The target is holo-[acyl-carrier-protein] synthase, and the starting design is a 63-residue minibinder. All structures here are computed, and every statement about binding is a prediction from those models, not a measurement.

Target: MPGPGKVSVGIDVVDLDRFEDLLKRHGERAKNRFFTPYERNYCEGWKGGEFACFAGKFAAKEAFLKALGTGLAYGIRWKDIEVRNDKRGTPYLELSGKASALLGGRKVAVSISHSKSTAVAVSMIFPSH

Starting binder: MRVELDIPPDAEAKGVEVEIVRERKEGDITHVEVIVKLPGGEELTFDVSKKDGSLYVEVELRR

This is the structural model for those sequences.
Amino acid sequence: MPGPGKVSVGIDVVDLDRFEDLLKRHGERAKNRFFTPYERNYCEGWKGGEFACFAGKFAAKEAFLKALGTGLAYGIRWKDIEVRNDKRGTPYLELSGKASALLGGRKVAVSISHSKSTAVAVSMIFPSH
Amino acid sequence: MRVELDIPPDAEAKGVEVEIVRERKEGDITHVEVIVKLPGGEELTFDVSKKDGSLYVEVELRR
Repeated sequence: MPGPGKVSVGIDVVDLDRFEDLLKRHGERAKNRFFTPYERNYCEGWKGGEFACFAGKFAAKEAFLKALGTGLAYGIRWKDIEVRNDKRGTPYLELSGKASALLGGRKVAVSISHSKSTAVAVSMIFPSH
Repeated sequence: MRVELDIPPDAEAKGVEVEIVRERKEGDITHVEVIVKLPGGEELTFDVSKKDGSLYVEVELRR
């Protein structure tokens, strides 16, 4: 839990080639474990960029869990952390289940960036009053 | 790794942006320099190293 008046920040990096290999090796089961139908439909619609899209969303989930301070624990599931995109493509988090309960009423930010070989995500959890 | 920062309590979640400034790979270690820009004008610089799922992070806040 973050202290009063402080912002908790989590960051993660994901190697694009390694993540692609992971998803290809484990097939549909890995995609279904990590990603919601919305996330899958979004990324699978990106011609030529599917795995970079998935890597970015996975990095965002990891960054959020780091900011929350729990890791994948306390009954949190990967699909409880949904990375959505607005009309401009800007990512934002929709939380459910135990992730939502542990976040409480606090606000959360996420941002994702890619290079040719790496996806980076940051997430920030802002204190409540 | 979680980092707690003293950022103004009126900081907003909207408009946080991340940018990869530099990256380097040495064997199975990935090194990344990252800038995070906040809507209030603050910047965070992260020096990140990742090996076998373990993340090592140094952070600096600039105004």

The binder lays its sheet against the target's strands. On its first strand, V3 and L5 form backbone hydrogen bonds with target V9 and V7. Binder V16, V18 and I20 run along the target from A109 to S115, while binder V32, V34, V36, L38 and F46 cover a nonpolar surface made of target V9, I11, V13, V120, V122 and M124. At one edge, binder E23 hydrogen-bonds to target S115, S117 and T118, and binder K25 forms a salt bridge with target D15. Every edit is in the binder, and each variant is compared with the incumbent, the best design so far.

## Variant 1: D6->E/A13->G

D6->E/A13->G is a predicted loss for binding. Binder D6 rests on target K6, which the longer glutamate only grazes. Loop residue A13 lies against target A109 and F126, whereas glycine just brushes K107 and F126, and binder A11 also leaves F126. Removing a methyl group and loosening the loop may be costly, but the two edits cannot be separated.

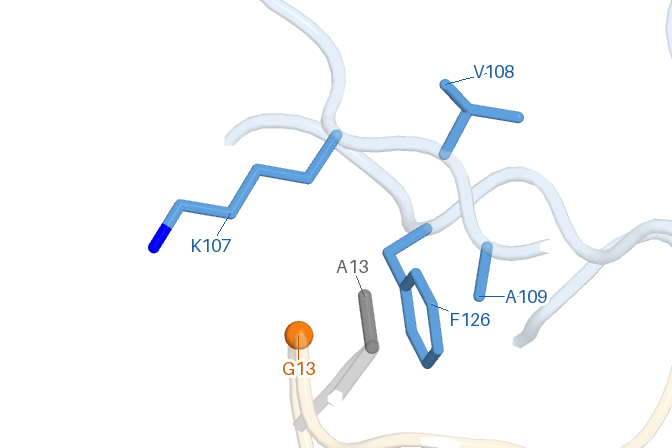
A13->G near target K107, A109 and F126, with the old side chain gray, the new one orange and target residues blue. Here and below, any dashes link polar atoms that lie close in one sampled model; the description keeps to bonds found in a majority of the models.

## Variant 2: R2->K

The R2->K variant is predicted to bind the target about as well. On the first strand, lysine retains the positive charge and the contacts with target S8 and A67, but loses K66. That contact between like-charged residues seems to be worth little.

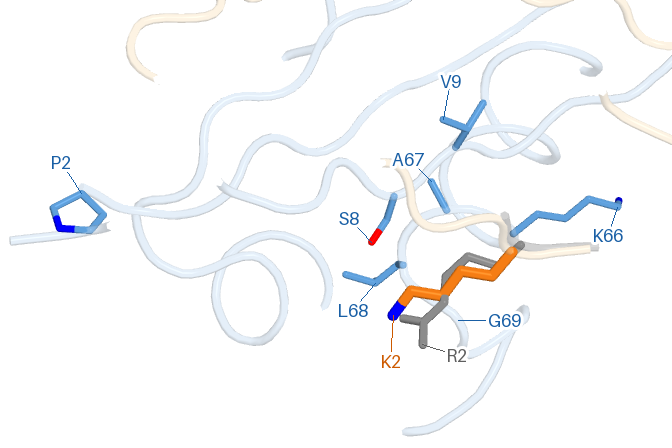
R2->K with target S8, K66 and A67.

## Variant 3: A11->V

The computed verdict on A11->V is unchanged binding. Either side chain leans from the binder's loop onto target F126, so the extra carbons find no new partner.

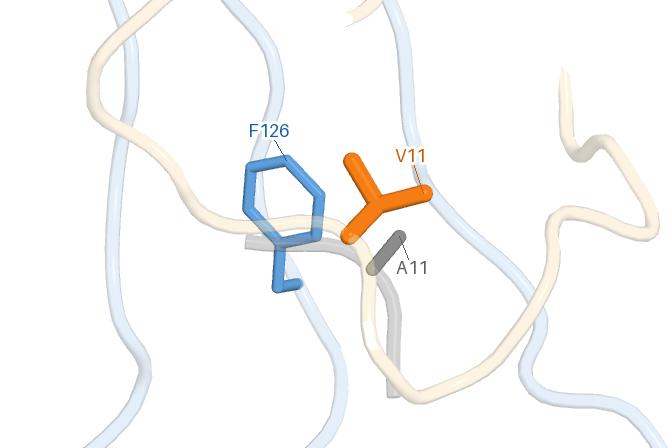
A11->V beside target F126.

## Variant 4: D6->N/I7->L/K14->E/V16->I

This variant is expected to bind about as well as the incumbent. Binder I16 adds target V110 and S111 to valine's A109 and M124, and L7 gains a backbone hydrogen bond with target G5. Meanwhile, N6 hardly reaches target K6, and binder A11 and A13 lose target F126 and A109, respectively. Position 14 has no lasting target contact with either charge. Gains and losses may cancel.

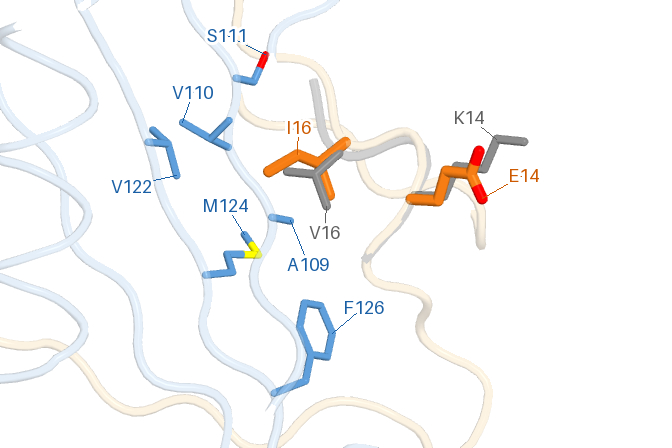
V16->I and K14->E, with target A109, V110, S111 and M124.

## Variant 5: D6->W/E12->V

D6->W/E12->V is a loss for modelled binding. Tryptophan sits on target G3 and P4 in place of K6, and binder V12 settles against target K107 and F126, where glutamate only skimmed F126. Elsewhere, binder A11, A13 and F46 lose target F126, A109 and V9, respectively. The new peripheral contacts apparently fail to repay these losses.

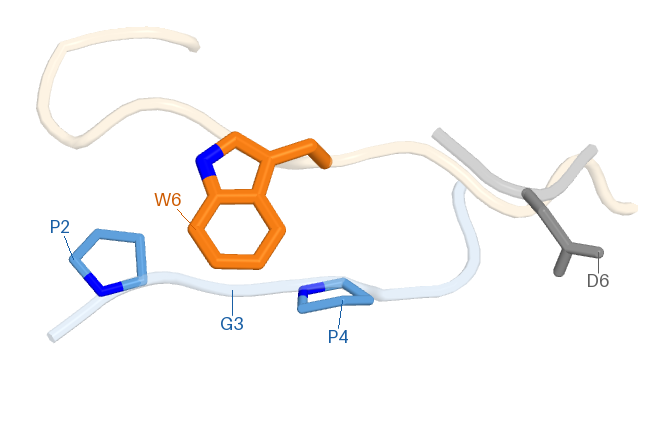
D6->W near target P2, G3 and P4, with the old binder overlaid on the new pose.

## Variant 6: V16->I/V32->L

The V16->I/V32->L variant is predicted to bind the target better and becomes the incumbent. Loop residue I16 keeps target A109 and M124 and extends to V110, S111 and V122. On the third strand, L32 covers target V13 as valine did. A few contacts go, including the salt bridge from binder K50 to target D12. Fuller nonpolar packing at 16 is a plausible cause, but I16 also appeared in variant 4 without a net gain, and neither edit is tested alone.

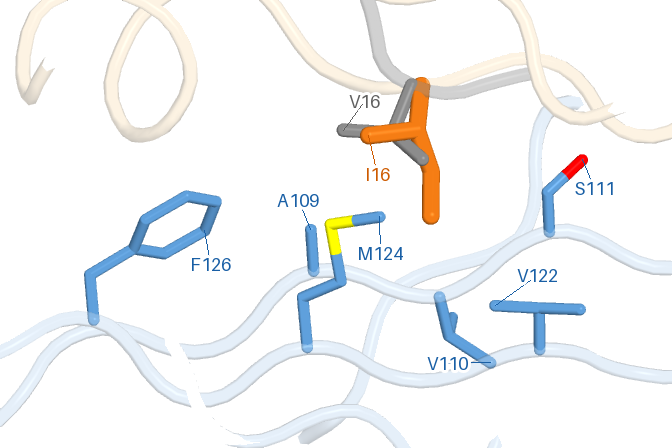
V16->I with target A109, V110, S111, V122 and M124.

## Variant 7: I16->S

The computed verdict on I16->S is sharply reduced binding. Serine hydrogen-bonds to target S111 but gives up isoleucine's packing across A109, V110, S111, V122 and M124. Binder V18 also loses its hydrogen bond to target S111 and its contact with V122. This single edit suggests that a small polar group cannot replace nonpolar bulk here, even when it finds a bonding partner.

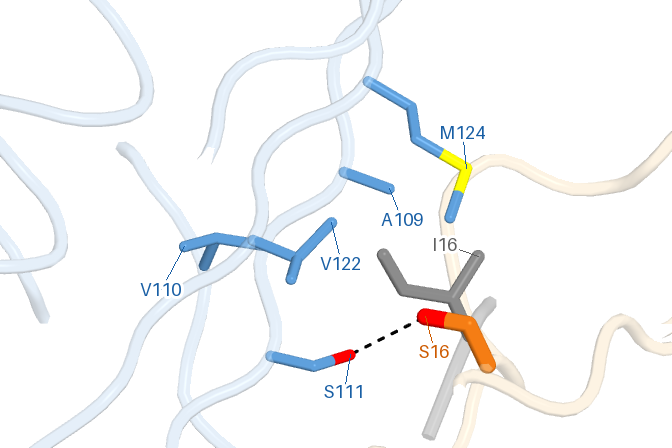
I16->S among target A109, S111, V122 and M124.

## Variant 8: V3->N

The V3->N variant is predicted to bind about as well as the incumbent. Asparagine stops packing against target V9 but preserves the backbone hydrogen bond to it, and binder D6 picks up a salt bridge with target K6. The strand pairing may matter more here than the side chain.

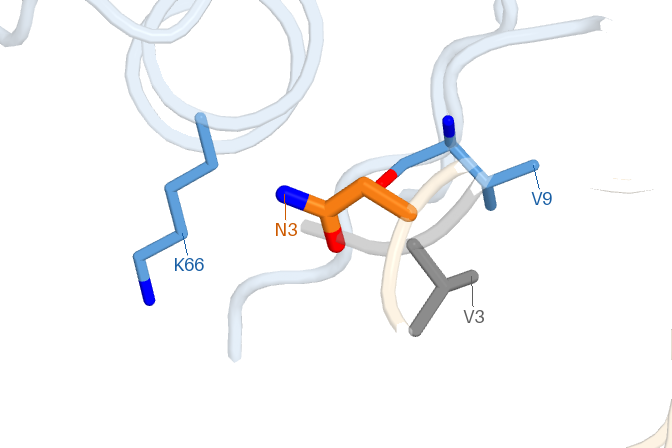
V3->N with target V9 and K66.

## Variant 9: M1->L

M1->L is binding-neutral in the model. Methionine only skims target V9, G10, I11 and K66, while leucine packs against V9 and pairs with its backbone. Binder I7 now pairs with target G3, suggesting that the first strand has slid along its partner. Binder F46 loses target V9, so the rearrangement may simply exchange one contact for another.

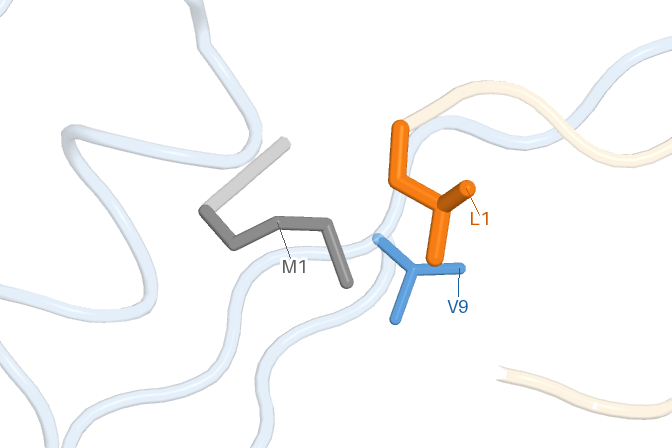
M1->L beside target V9, with the old binder overlaid on the new pose.

## Variant 10: E12->M/E17->Y

The E12->M/E17->Y variant is expected to bind the target about as well. In the incumbent's loop, E12 touches target K107 and F126; methionine keeps only F126. On the second strand, tyrosine is as marginal a neighbour of target S111 as glutamate was. Neither replacement finds new surface to cover.

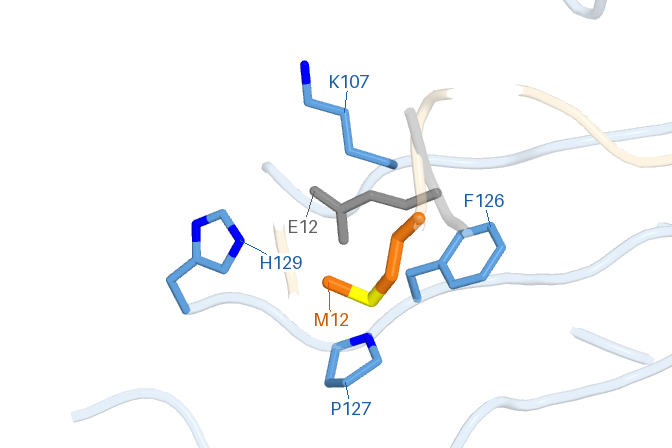
E12->M near target K107 and F126.

## Variant 11: L44->V/F46->V

The predicted verdict on L44->V/F46->V is greatly reduced binding. From the fourth strand, binder L44 reaches target V9 and M124, and F46 reaches V9 and I11. V44 has no stable target contact, and V46 scarcely meets I11. Valine suits a strand but is probably too short to span this gap, leaving nonpolar surface poorly covered. How the loss divides between the edits is unknown.

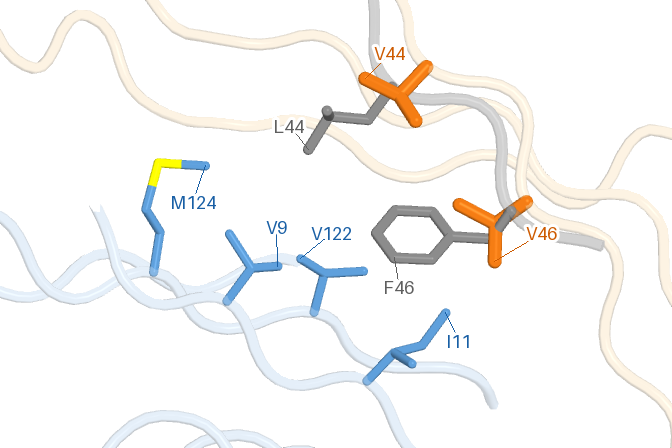
L44->V/F46->V facing target V9, I11 and M124.

## Variant 12: V18->P/L38->R

This variant is predicted to bind far less avidly than the incumbent. Proline has no backbone NH to donate, and position 18 loses its hydrogen bond to target S111, although one to S113 appears. Nearby binder I20 comes away from target S113, H114 and S115. R38 still touches target M124 but brings a charge to a nonpolar spot. Either a disturbed second strand or that charge could be responsible, and new salt bridges elsewhere do not make up the loss.

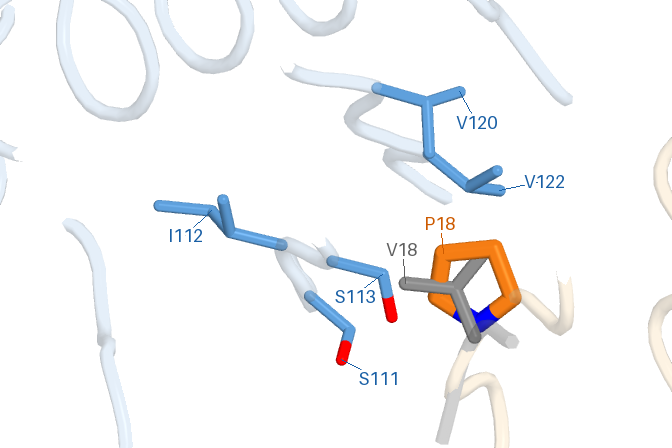
V18->P with target S111, S113, V120 and V122.

## Variant 13: I16->M

I16->M is predicted to be binding-neutral. Methionine covers the same target residues as isoleucine and adds a backbone hydrogen bond to S111. Taken with the serine result, this suggests that the site needs a sizeable nonpolar group but accepts more than one shape.

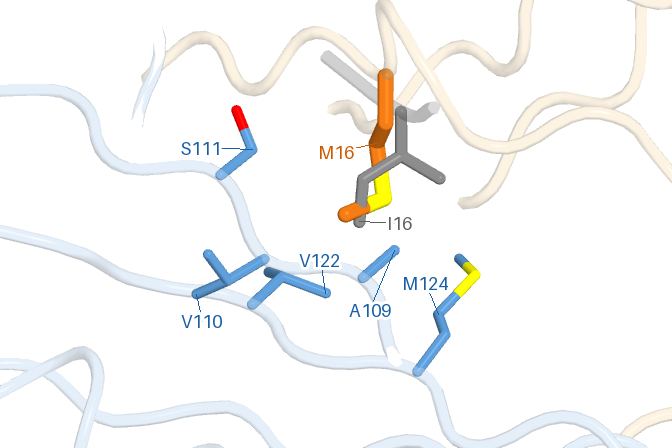
I16->M among target A109, V110, S111, V122 and M124.

## Variant 14: E23->L/L44->Y

The E23->L/L44->Y variant binds the target worse in the model. Leucine touches target T118 but cannot reproduce the glutamate's hydrogen bonds to the hydroxyl-bearing S115, S117 and T118. Binder Y44 loses leucine's contacts with target V9 and M124, as the smaller valine did, so size alone does not secure them. Both changes could contribute.

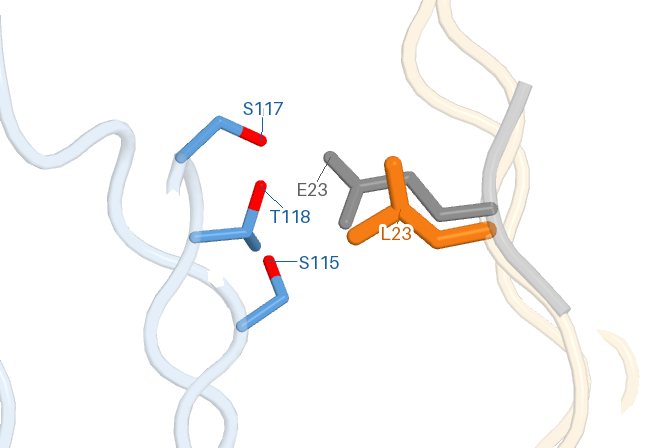
E23->L beside target S115, S117 and T118.

## Variant 15: A13->I

The computed verdict on A13->I is improved binding, and the edit is carried forward. Neither alanine nor isoleucine makes a persistent target contact in this comparison, and binder I16 loses target V122. The contacts do not explain the gain. A branched side chain might steady the binder's loop, but that is conjecture.

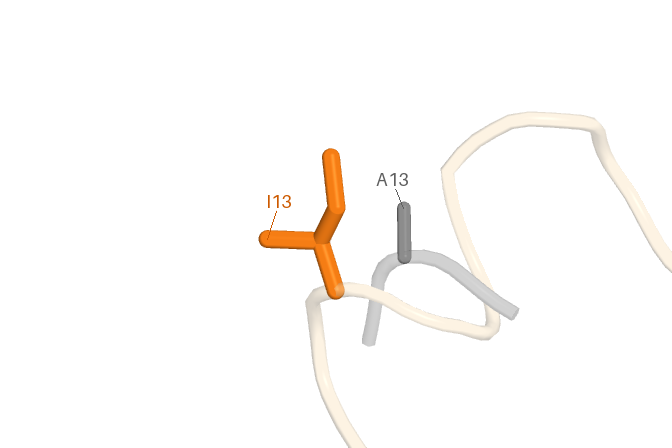
A13->I, with no target residue close enough to be drawn.

## Variant 16: R2->Q/L5->V/D6->L/V18->L

This variant is predicted to bind more avidly than the incumbent and replaces it. Binder L18 keeps the backbone hydrogen bond to target S111, gives up I112 and reaches V120, A121 and V122. On the first strand, Q2 remains marginal. V5 pairs with target G5 and packs on V7, both of which leucine only grazed, while L6 rests on target G3 and P4, where aspartate had no regular partner. Binder I7 also pairs with target G3, though binder E12 leaves target K107 and F126. Closer strand pairing and deeper packing at 18 could both help, but no single edit can take the credit.

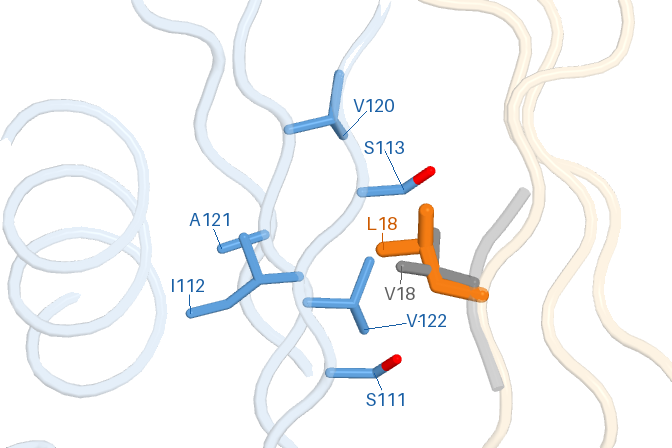
V18->L with target S111, S113, V120, A121 and V122.

## Variant 17: E4->I

E4->I is a large predicted loss for binding. Glutamate lies against target P4, whereas isoleucine touches K6. Along the same binder strand, M1, V5 and L6 lose their packing on target V9, V7 and G3, respectively. The edit seems to unsettle the whole strand, although the contacts do not show why.

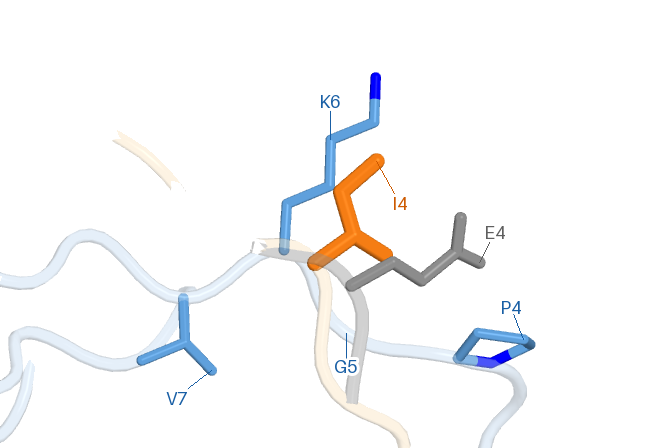
E4->I near target P4, G5, K6 and V7.

## The resulting design

The best design is variant 16, which carries R2->Q/L5->V/D6->L/A13->I/V16->I/V18->L/V32->L. It is predicted to bind far better than the start, with a confidently modelled interface. Its first strand has shifted by two residues, so binder M1, V3, V5 and I7 pair with target V9, V7, G5 and G3. In this model, binder I13 also touches target F126.

Final binder: MQVEVLIPPDAEIKGIELEIVRERKEGDITHLEVIVKLPGGEELTFDVSKKDGSLYVEVELRR

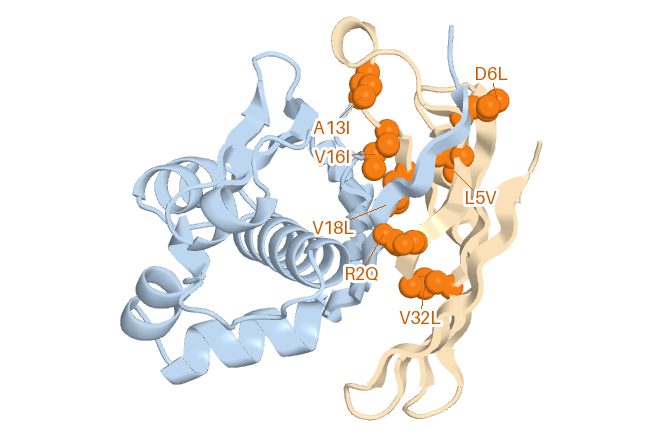
The whole final complex, with the target pale blue, the binder pale orange and side chains that differ from the start shown as orange spheres.

## What the target wants

The predictions favor a binder that pairs its first strand with target G3 to V9 and covers the adjoining sheet with well-fitted nonpolar side chains. The clearest case is binder position 16, where isoleucine or methionine spans target A109 to S111, V122 and M124. The best design also has leucine at 18, bonded through its backbone to target S111, and isoleucine at 13. It retains L44 and F46 over target M124, V9 and I11, and E23 against the polar S115, S117 and T118, though the evidence for these comes from paired edits.

Binder positions 1, 2, 3, 11, 12 and 17 tolerate the replacements tried. The models argue against serine at 16, isoleucine in place of E4, and shrinking 44 and 46 together. They also disfavor proline at 18 combined with arginine at 38, and leucine at 23 combined with tyrosine at 44. Added hydrogen bonds or salt bridges are not predicted to compensate for losing the central nonpolar packing.